# Substitutions in a minibinder against a bacterial Hsp90 activator homologue

The target is a bacterial Activator of Hsp90 ATPase homologue 1/2-like C-terminal domain-containing protein.

Target sequence: MTAASDKHGDKYGQIVGPTEVRFQRLLPGPVEMVWAFLTDSRKRGEWLASGPMDLKPGGKARLSFKHADLSPNKAPAPEKYRNLDAKGHESDHEIIQVEPPRLLAMTWPRNSEVTFELTPQGDHVLLTVTHRRLASRDDMIDVSGGWHSHLDILVERANGRVPPAFWTVFGDLEEEYDRRYPKG

Starting binder sequence: MKEELLKILKKYGGEKLGGEEVVKQYFQNLESWLKYFSSEEHLNYLKKNPKNYPKEMIEMFEKLNKKYKESQ

Backbone model:
């Protein structure tokens, strides 16, 4: 691991505009292997969601989320999320822009958008995830708990380690982001 | 230039460049992937991690990088 991965606070999301949050994580290279974690159904299913993805502008993607499948380690979902965890969730997306191996942008539920960007840094790749057109501070908190947890799992998978259970990472993250994000 | 990249991908892509499913993406967006695989950035990564790649493969990408620079 690099010294950057040990820095206090560097893995937390930040509000970077009135309707957008951003996460950054440093991953081992090469760039095309990190790109595969975004675009290949099986590898993406190891940390986020499986499903087909037609990698062209206007292309369709259908993502299938099952948080229990992201790790052999198991933890119960909080009551608020128990039904979601038990049933899983699928969502439909449209590819907005794709510039391999640097950029993938796509629509996200509730009229929002996500951009993944890959920036090489020597033997590592900086992944930047920007989620924008979020309607409220509450929506920013909601997605931040999820992104933080998924990205923690991605870091472990990309380093060849066994990740923790999603809900173990998730823990009190929504409370933590409520504390971190300005109210006004 | 595309023909040269395709030769490398056919020879090494299945194991060294992400596997057969990922290689399909390279063909679907060949221009963007040609730009990346011909880049100094990619070549430098290979040279910094030589134990992960056959020496012949690194040499083929070095030649591809030179041809790309000449075409710019």
């Amino acid at each position: 691991m690099t010294a950057a991965s040990d820095k206090h606070g560097d893995k937390y999301g930040q509000i970077v505009g009135p309707t957008e949050v951003r996460f950054q994580r440093l991953l081992p290279g090469p760039v095309e292997m990190v790109w595969a974690f975004l675009t290949d159904s099986r590898k993406r299913g190891e940390w986020l969601a499986s499903g087909p993805m037609d990698l062209k502008p206007g292309g369709k993607a259908r993502l299938s989320f099952k948080h229990a499948d992201l790790s052999p380690n198991k933890a119960p979902a909080p009551e608020k999320y128990r039904n979601l965890d038990a049933k899983g969730h699928e969502s439909d997306h449209e590819i907005i822009q794709v510039e391999p191996p640097r950029l993938l942008a796509m629509t996200w539920p509730r009229n929002s958008e996500v951009t993944f960007e890959l920036t090489p840094q020597g033997d590592h790749v900086l992944l930047t995830v920007t989620h924008r057109r979020l309607a409220s501070r509450d929506d920013m908190i909601d997605v931040s708990g999820g992104w933080h947890s998924h990205l923690d799992i991605l870091v472990e998978r990309a380093n060849g380690r066994v990740p923790p259970a999603f809900w173990t990472v998730f823990g009190d993250l929504e409370e933590e982001y409520d504390r971190r994000y300005p109210k006004g | 230039m595309k023909e040269e990249l395709l030769k490398i991908l056919k020879k090494y892509g299945g194991e060294k460049l992400g596997g057969e499913e990922v290689v399909k993406q390279y063909f679907q967006n060949l221009e963007s992937w040609l730009k990346y695989f011909s880049s100094e950035e990619h070549l430098n990564y290979l040279k910094k991690n030589p134990k992960n790649y056959p020496k012949e493969m690194i040499e083929m990408f070095e030649k591809l990088n030179k041809k790309y620079k000449e075409s710019q």

All structures and binding outcomes here are computed predictions, with no experimental measurements behind them.

## Round 1

Problem: Is the binder substitution p.Glu41Trp predicted to strengthen binding to the target?

Solution: Yes, predicted binding strengthens. In binder helix 4, Glu41 forms a salt bridge with target Arg102 and rests against Pro120. Tryptophan gives up the bridge, spreads over target Pro30, Val31, Pro120 and Gly122, and hydrogen-bonds to the Gly122 backbone. This largely nonpolar patch apparently does not need a charged partner. The variant becomes the template, the best design so far, on which further substitutions are made.

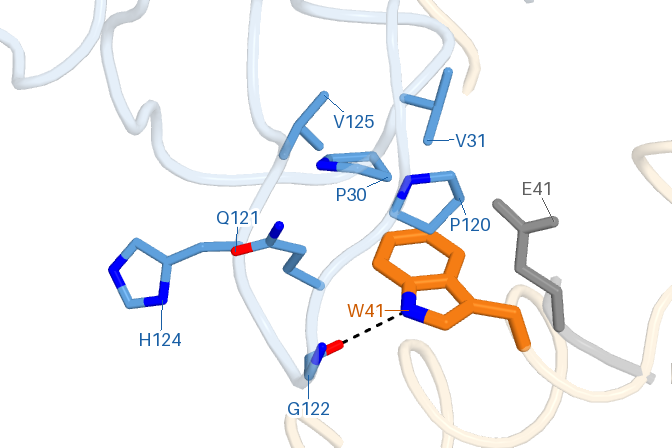
Substitution p.Glu41Trp, with the old side chain gray, the new one orange, and target residues including Pro30, Val31, Pro120 and Gly122 blue. Here and below, any dashes link polar atoms that lie close in one sampled model; the text follows the consensus of the predictions, so the two can differ.

## Round 2

Problem: What is the predicted binding consequence of p.Gln25Leu?

Solution: Greatly reduced predicted binding. Gln25, in binder helix 2, hydrogen-bonds to target Trp35 and Thr39 and lies against Leu55. A leucine side chain cannot form those bonds, which may explain why the variant has no reliable placement. The template stays.

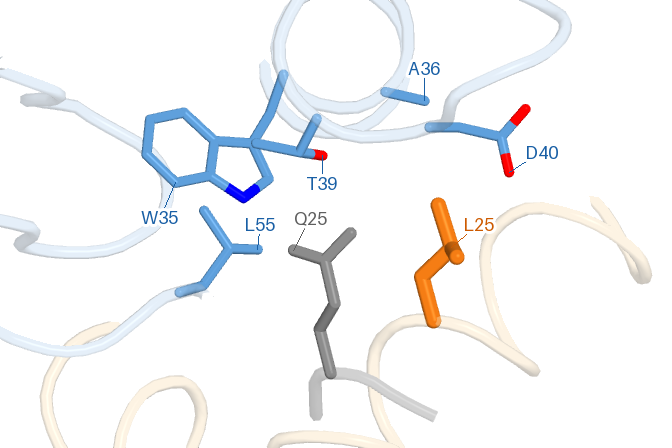
Substitution p.Gln25Leu beside target Trp35, Thr39 and Leu55.

## Round 3

Problem: Should p.Glu21Asp/p.Gln25Glu improve modelled binding, or be a liability?

Solution: It is a severe predicted liability. In helix 2, Asp21 still holds a negative charge near target Asp40. Glu25 keeps the bond to target Trp35 but loses Thr39 and Leu55, and the binder shifts. Losing glutamine's hydrogen-bond donor may matter, though neither substitution is tested alone. Both are dropped.

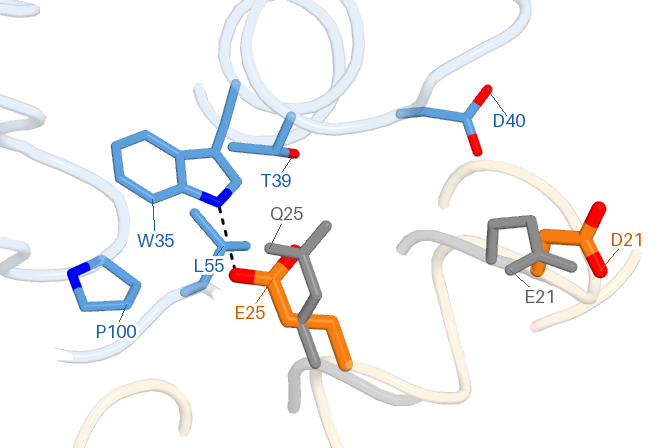
Substitutions p.Glu21Asp/p.Gln25Glu near target Trp35, Thr39 and Asp40.

## Round 4

Problem: Is p.Glu21Ile/p.Asn29Ile expected to bind more poorly than the template?

Solution: Yes, it is predicted to bind far more poorly. Ile21 removes a like charge near target Asp40, while Ile29 replaces a loop asparagine resting on target Pro100. No dependable complex emerges. A branched side chain might strain the loop, but the effects cannot be separated. The template stands.

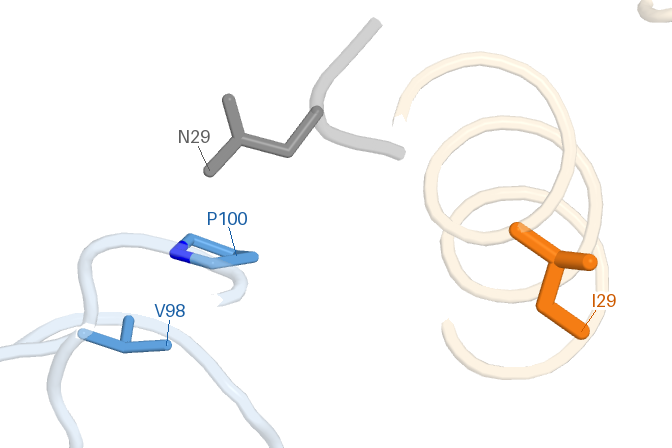
Substitution p.Asn29Ile, overlaid on the earlier pose, with target Val98 and Pro100.

## Round 5

Problem: Does p.Tyr36Ala strengthen computed binding?

Solution: No, computed binding gets much weaker. Tyr36, in binder helix 3, nestles against target Val31, Glu32 and Pro101, hydrogen-bonding to Glu32 and the Val31 backbone. Alanine has neither ring nor hydroxyl, and the binder's placement becomes uncertain, suggesting that this tyrosine is an anchor. It is retained.

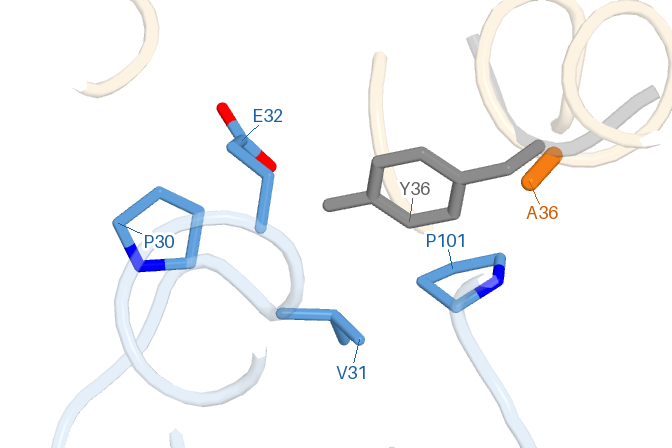
Substitution p.Tyr36Ala, overlaid on the earlier pose, with target Val31, Glu32 and Pro101.

## Round 6

Problem: How does p.Tyr36His/p.Tyr45Phe affect predicted binding?

Solution: Predicted binding falls sharply. Besides altering Tyr36, the pair removes the hydroxyl of helix 4's Tyr45, a residue that hydrogen-bonds to the target Gly29 backbone and covers Gly29, Pro30 and Asp123. The binder relocates: His36 meets target Pro18 and Ala135, and Phe45 meets target Ile15, Gly17 and Pro18. The tyrosines together seem to help specify the site, and the template keeps them.

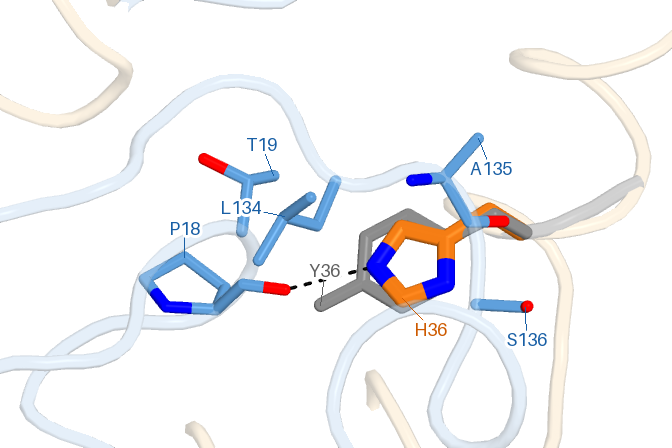
Substitution p.Tyr36His, with the old binder overlaid on the new pose, near target Pro18 and Ala135.

## Round 7

Problem: Is p.Leu17Tyr a predicted improvement or a liability?

Solution: It is a liability for predicted binding. The binder's loop residue Leu17 only grazes target Glu32. Tyrosine makes fuller contact there, but binder Glu21 stops resting against target Asp40. These contacts do not clearly explain the decline. Leu17 stays.

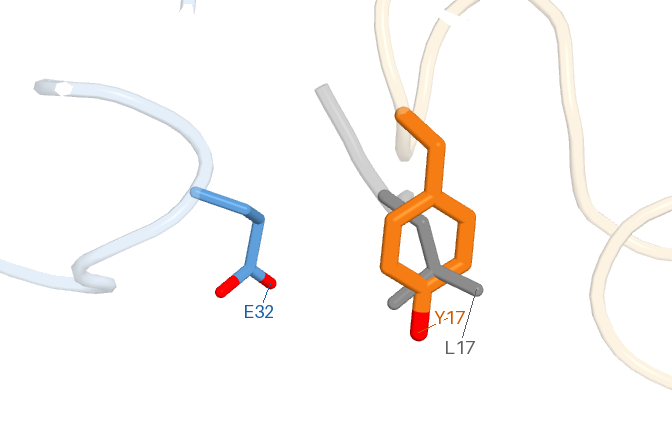
Substitution p.Leu17Tyr beside target Glu32.

## Round 8

Problem: Is p.Val22Met/p.Gln25Ile modelled as a poorer binder than the template?

Solution: Yes, it is modelled as far poorer. In helix 2, Val22 sits against target Ala36, and Gln25 bonds to target Trp35 and Thr39. The variant finds no convincing pose. Losing the amide is a plausible cause, as in round 2, though methionine may contribute. Neither substitution is kept.

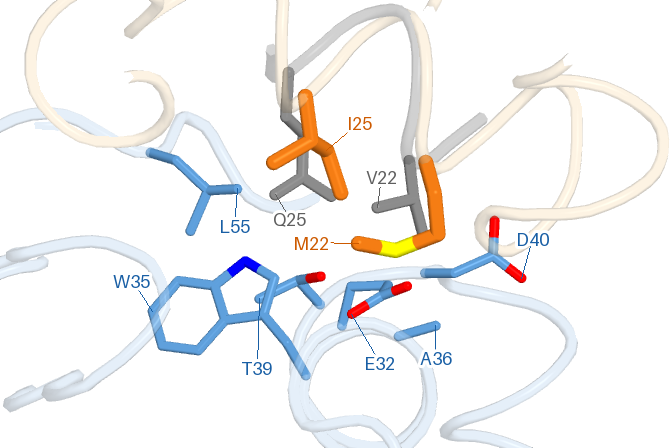
Substitutions p.Val22Met/p.Gln25Ile, overlaid on the earlier pose, with target Trp35, Ala36 and Thr39.

## Round 9

Problem: Is p.Val22Leu/p.Asn49His expected to strengthen binding?

Solution: Yes, stronger binding is predicted. Where Val22 meets target Ala36, the longer leucine reaches target Glu32. In a binder loop, Asn49 has no lasting partner, whereas histidine brushes target Asp123. Binder Glu21 also loses its like-charge approach to target Asp40. Any of these changes could help, and both substitutions enter the template.

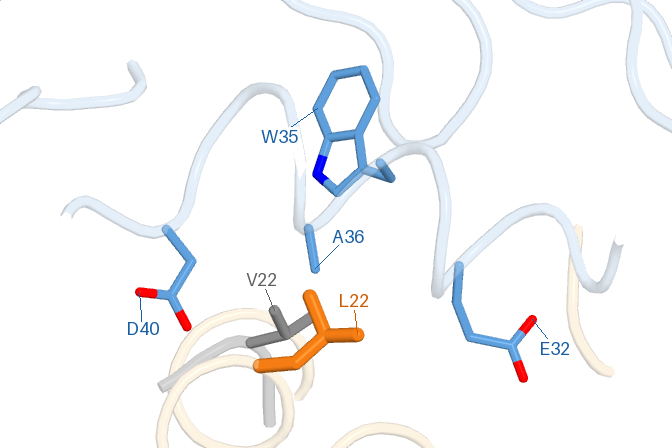
Substitution p.Val22Leu among target Glu32, Trp35, Ala36 and Asp40.

## Round 10

Problem: What is the computed binding consequence of p.Glu21Ala/p.Tyr45Met?

Solution: Greatly reduced computed binding. Ala21 settles against target Asp40, which Glu21 only skims. Met45 keeps target Pro30 and Asp123 but loses the contact and backbone hydrogen bond with Gly29. That loss is the likelier cause, although it is not isolated. The template is unchanged.

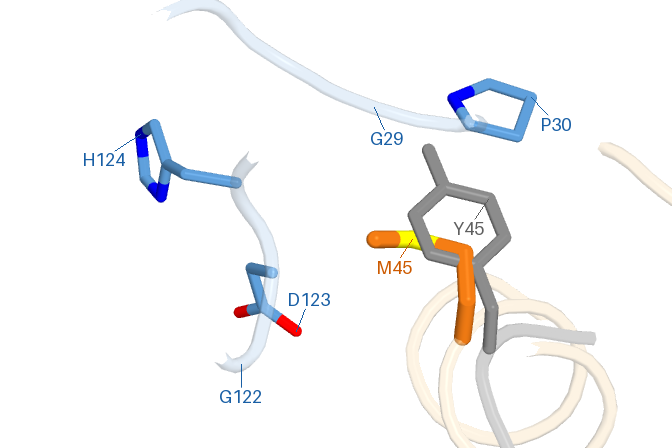
Substitution p.Tyr45Met beside target Gly29, Pro30 and Asp123.

## Round 11

Problem: Does p.Phe37Asn/p.His49Lys improve predicted binding, or is it a liability?

Solution: It is a major predicted liability. Helix 3's Phe37 lightly touches target Glu32, as His49 does target Asp123, yet the variant cannot be placed reliably. Such marginal contacts explain little; perhaps phenylalanine supports the binder's own fold. The pair is discarded.

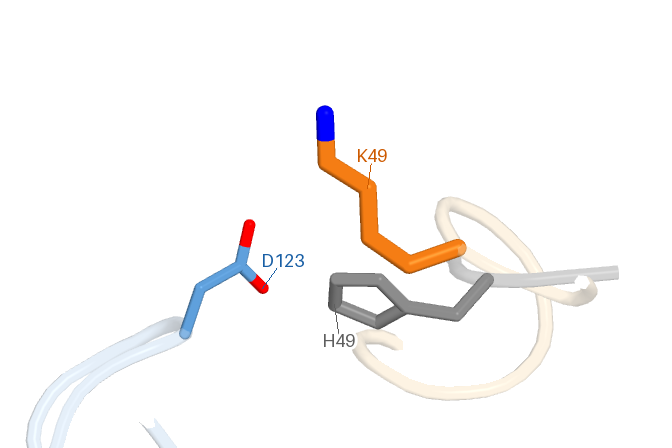
Substitution p.His49Lys, overlaid on the earlier pose, with target Asp123.

## Round 12

Problem: Is p.Gln25Asn/p.Tyr45Gln predicted to be a poorer binder than the template?

Solution: Yes, far poorer by prediction, with no trustworthy pose. Both replacements are polar, but the shorter Asn25 may not reach target Trp35 and Thr39, and Gln45 has no ring to lay over target Gly29 and Pro30. Polarity alone seems insufficient. The template stays.

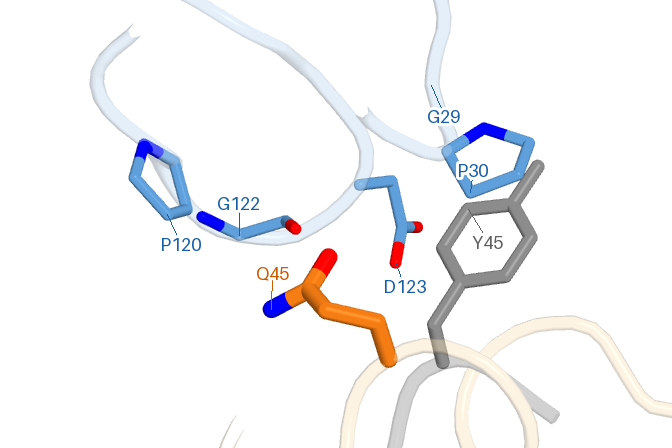
Substitution p.Tyr45Gln near target Gly29, Pro30 and Asp123.

## Round 13

Problem: Does p.Ser38Ala/p.Trp41Ala strengthen modelled binding?

Solution: Yes, modelled binding strengthens. Position 38, in helix 3, has no persistent target contact before or after. Of tryptophan's target partners, Ala41 retains only Pro120. Binder Ser32 gains a hydrogen bond to the target Pro100 backbone, while binder Glu21 again nears target Asp40. Alanine favors helices and might steady the binder, but neither substitution earns the credit alone. Both join the template.

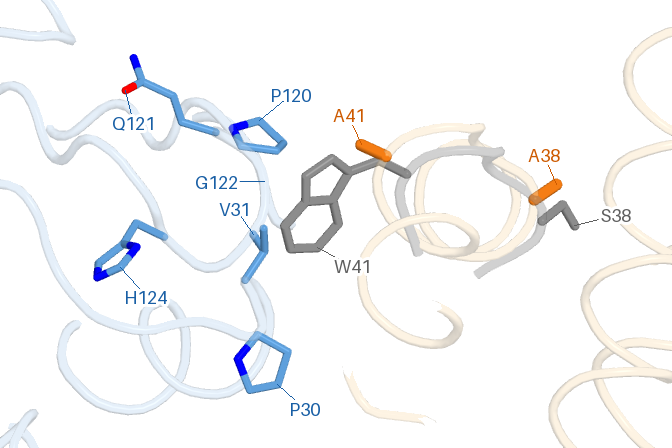
Substitutions p.Ser38Ala/p.Trp41Ala with target Pro30, Val31, Pro120 and Gly122.

## Round 14

Problem: What does p.Ser32Tyr/p.Tyr45Phe do to expected binding?

Solution: Expected binding drops steeply, and the pose is unresolved. In helix 3, tyrosine may crowd target Pro100, where the small Ser32 fits and hydrogen-bonds. Phe45 lacks a hydroxyl for the target Gly29 backbone. Either could be responsible, and neither is kept.

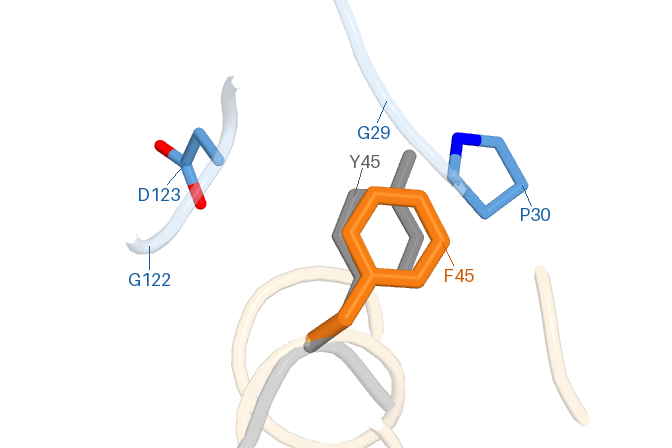
Substitution p.Tyr45Phe, overlaid on the earlier pose, with target Gly29, Pro30 and Asp123.

## Round 15

Problem: Is p.Asn29Phe/p.Lys48Asn a computed improvement or a liability?

Solution: It is a large liability for computed binding. A bulky ring replaces the loop asparagine against target Pro100, and helix 4 loses a lysine that grazes target Gly122 and Asp123. No credible pose results. Together with round 4, this suggests, without proving, that position 29 resists large hydrophobic residues. The template stands.

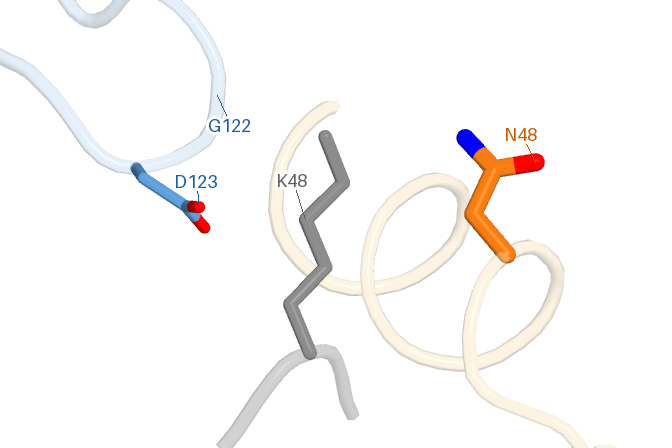
Substitution p.Lys48Asn, overlaid on the earlier pose, with target Gly122 and Asp123.

## Round 16

Problem: Is p.Phe37Val/p.Ala41Gly expected to bind more poorly than the template?

Solution: Yes, predicted binding is far poorer. Val37 loses the faint contact with target Glu32, and Gly41 loses target Pro120. Valine and glycine are also weak helix formers, so a less stable binder might add to these small losses. Both are rejected.

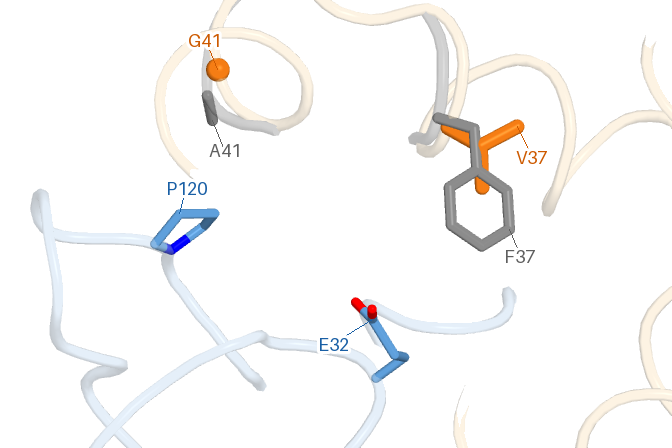
Substitutions p.Phe37Val/p.Ala41Gly beside target Glu32 and Pro120.

## Round 17

Problem: Is p.Leu22Lys/p.Lys48His predicted to strengthen binding?

Solution: No, predicted binding gets much weaker. Template Leu22 lies against target Glu32 and Ala36, while Lys48 only skirts target Gly122 and Asp123. The variant has no well-defined pose. Partly burying a charge at position 22 may be costly despite the nearby glutamate, though His48 could contribute. The template stays.

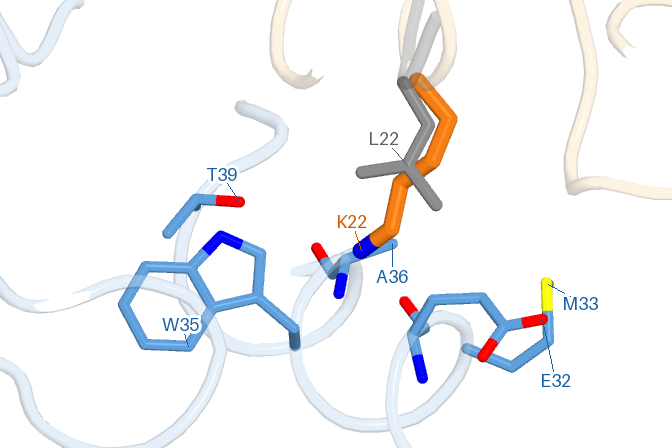
Substitution p.Leu22Lys, overlaid on the earlier pose, with target Glu32 and Ala36.

## Round 18

Problem: What is the modelled binding consequence of p.Ala41Leu?

Solution: Greatly reduced modelled binding. Ala41 touches target Pro120, whereas leucine meets target Gly29, Pro30 and Asp123 in a different pose. Size alone cannot explain this, since the larger tryptophan is accommodated in round 1. Shape or the altered template may matter. Ala41 is retained.

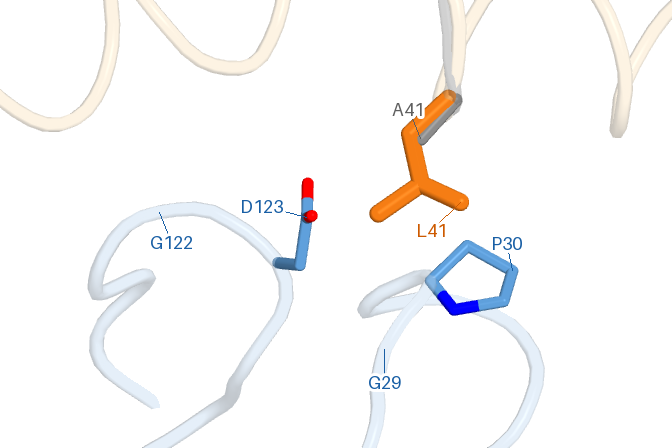
Substitution p.Ala41Leu, with the old binder overlaid on the new pose, near target Gly29, Pro30 and Asp123.

## What the target wants

The best design is the round 13 template, p.Val22Leu/p.Ser38Ala/p.Glu41Ala/p.Asn49His relative to the start. It is predicted to bind far better than the starting design, with a confidently modelled interface.

Final binder sequence: MKEELLKILKKYGGEKLGGEELVKQYFQNLESWLKYFASEAHLNYLKKHPKNYPKEMIEMFEKLNKKYKESQ

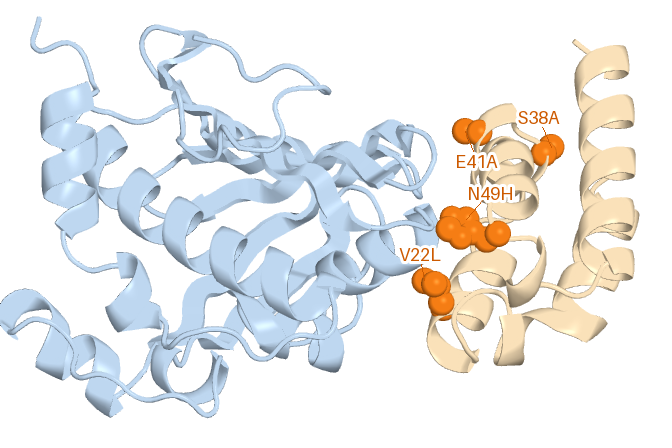
The final complex, with the target pale blue, the binder pale orange, and side chains that differ from the start as orange spheres.

The predictions favor side chains that combine a close fit with hydrogen bonding. Binder Gln25, facing target Trp35 and Thr39, and binder Tyr36, facing target Val31, Glu32 and Pro101, have the clearest support. Paired substitutions also support Tyr45 at the target Gly29 backbone, and compact, polar Asn29 and Ser32 at target Pro100. Binder Trp33 spans target Glu32, Trp35, Pro100 and Pro101, but is never varied.

Around this core, the predictions favor Leu22 against target Glu32 and Ala36, Ala41 against target Pro120, and His49 against target Asp123, with Phe37 and Ala38 in helix 3, though most of that evidence comes from pairs. They disfavor replacing Gln25 or the interface tyrosines, and placing leucine at 41 or tyrosine at 17. More tentatively, they argue against bulk at 29 or 32, lysine at 22 and glycine at 41.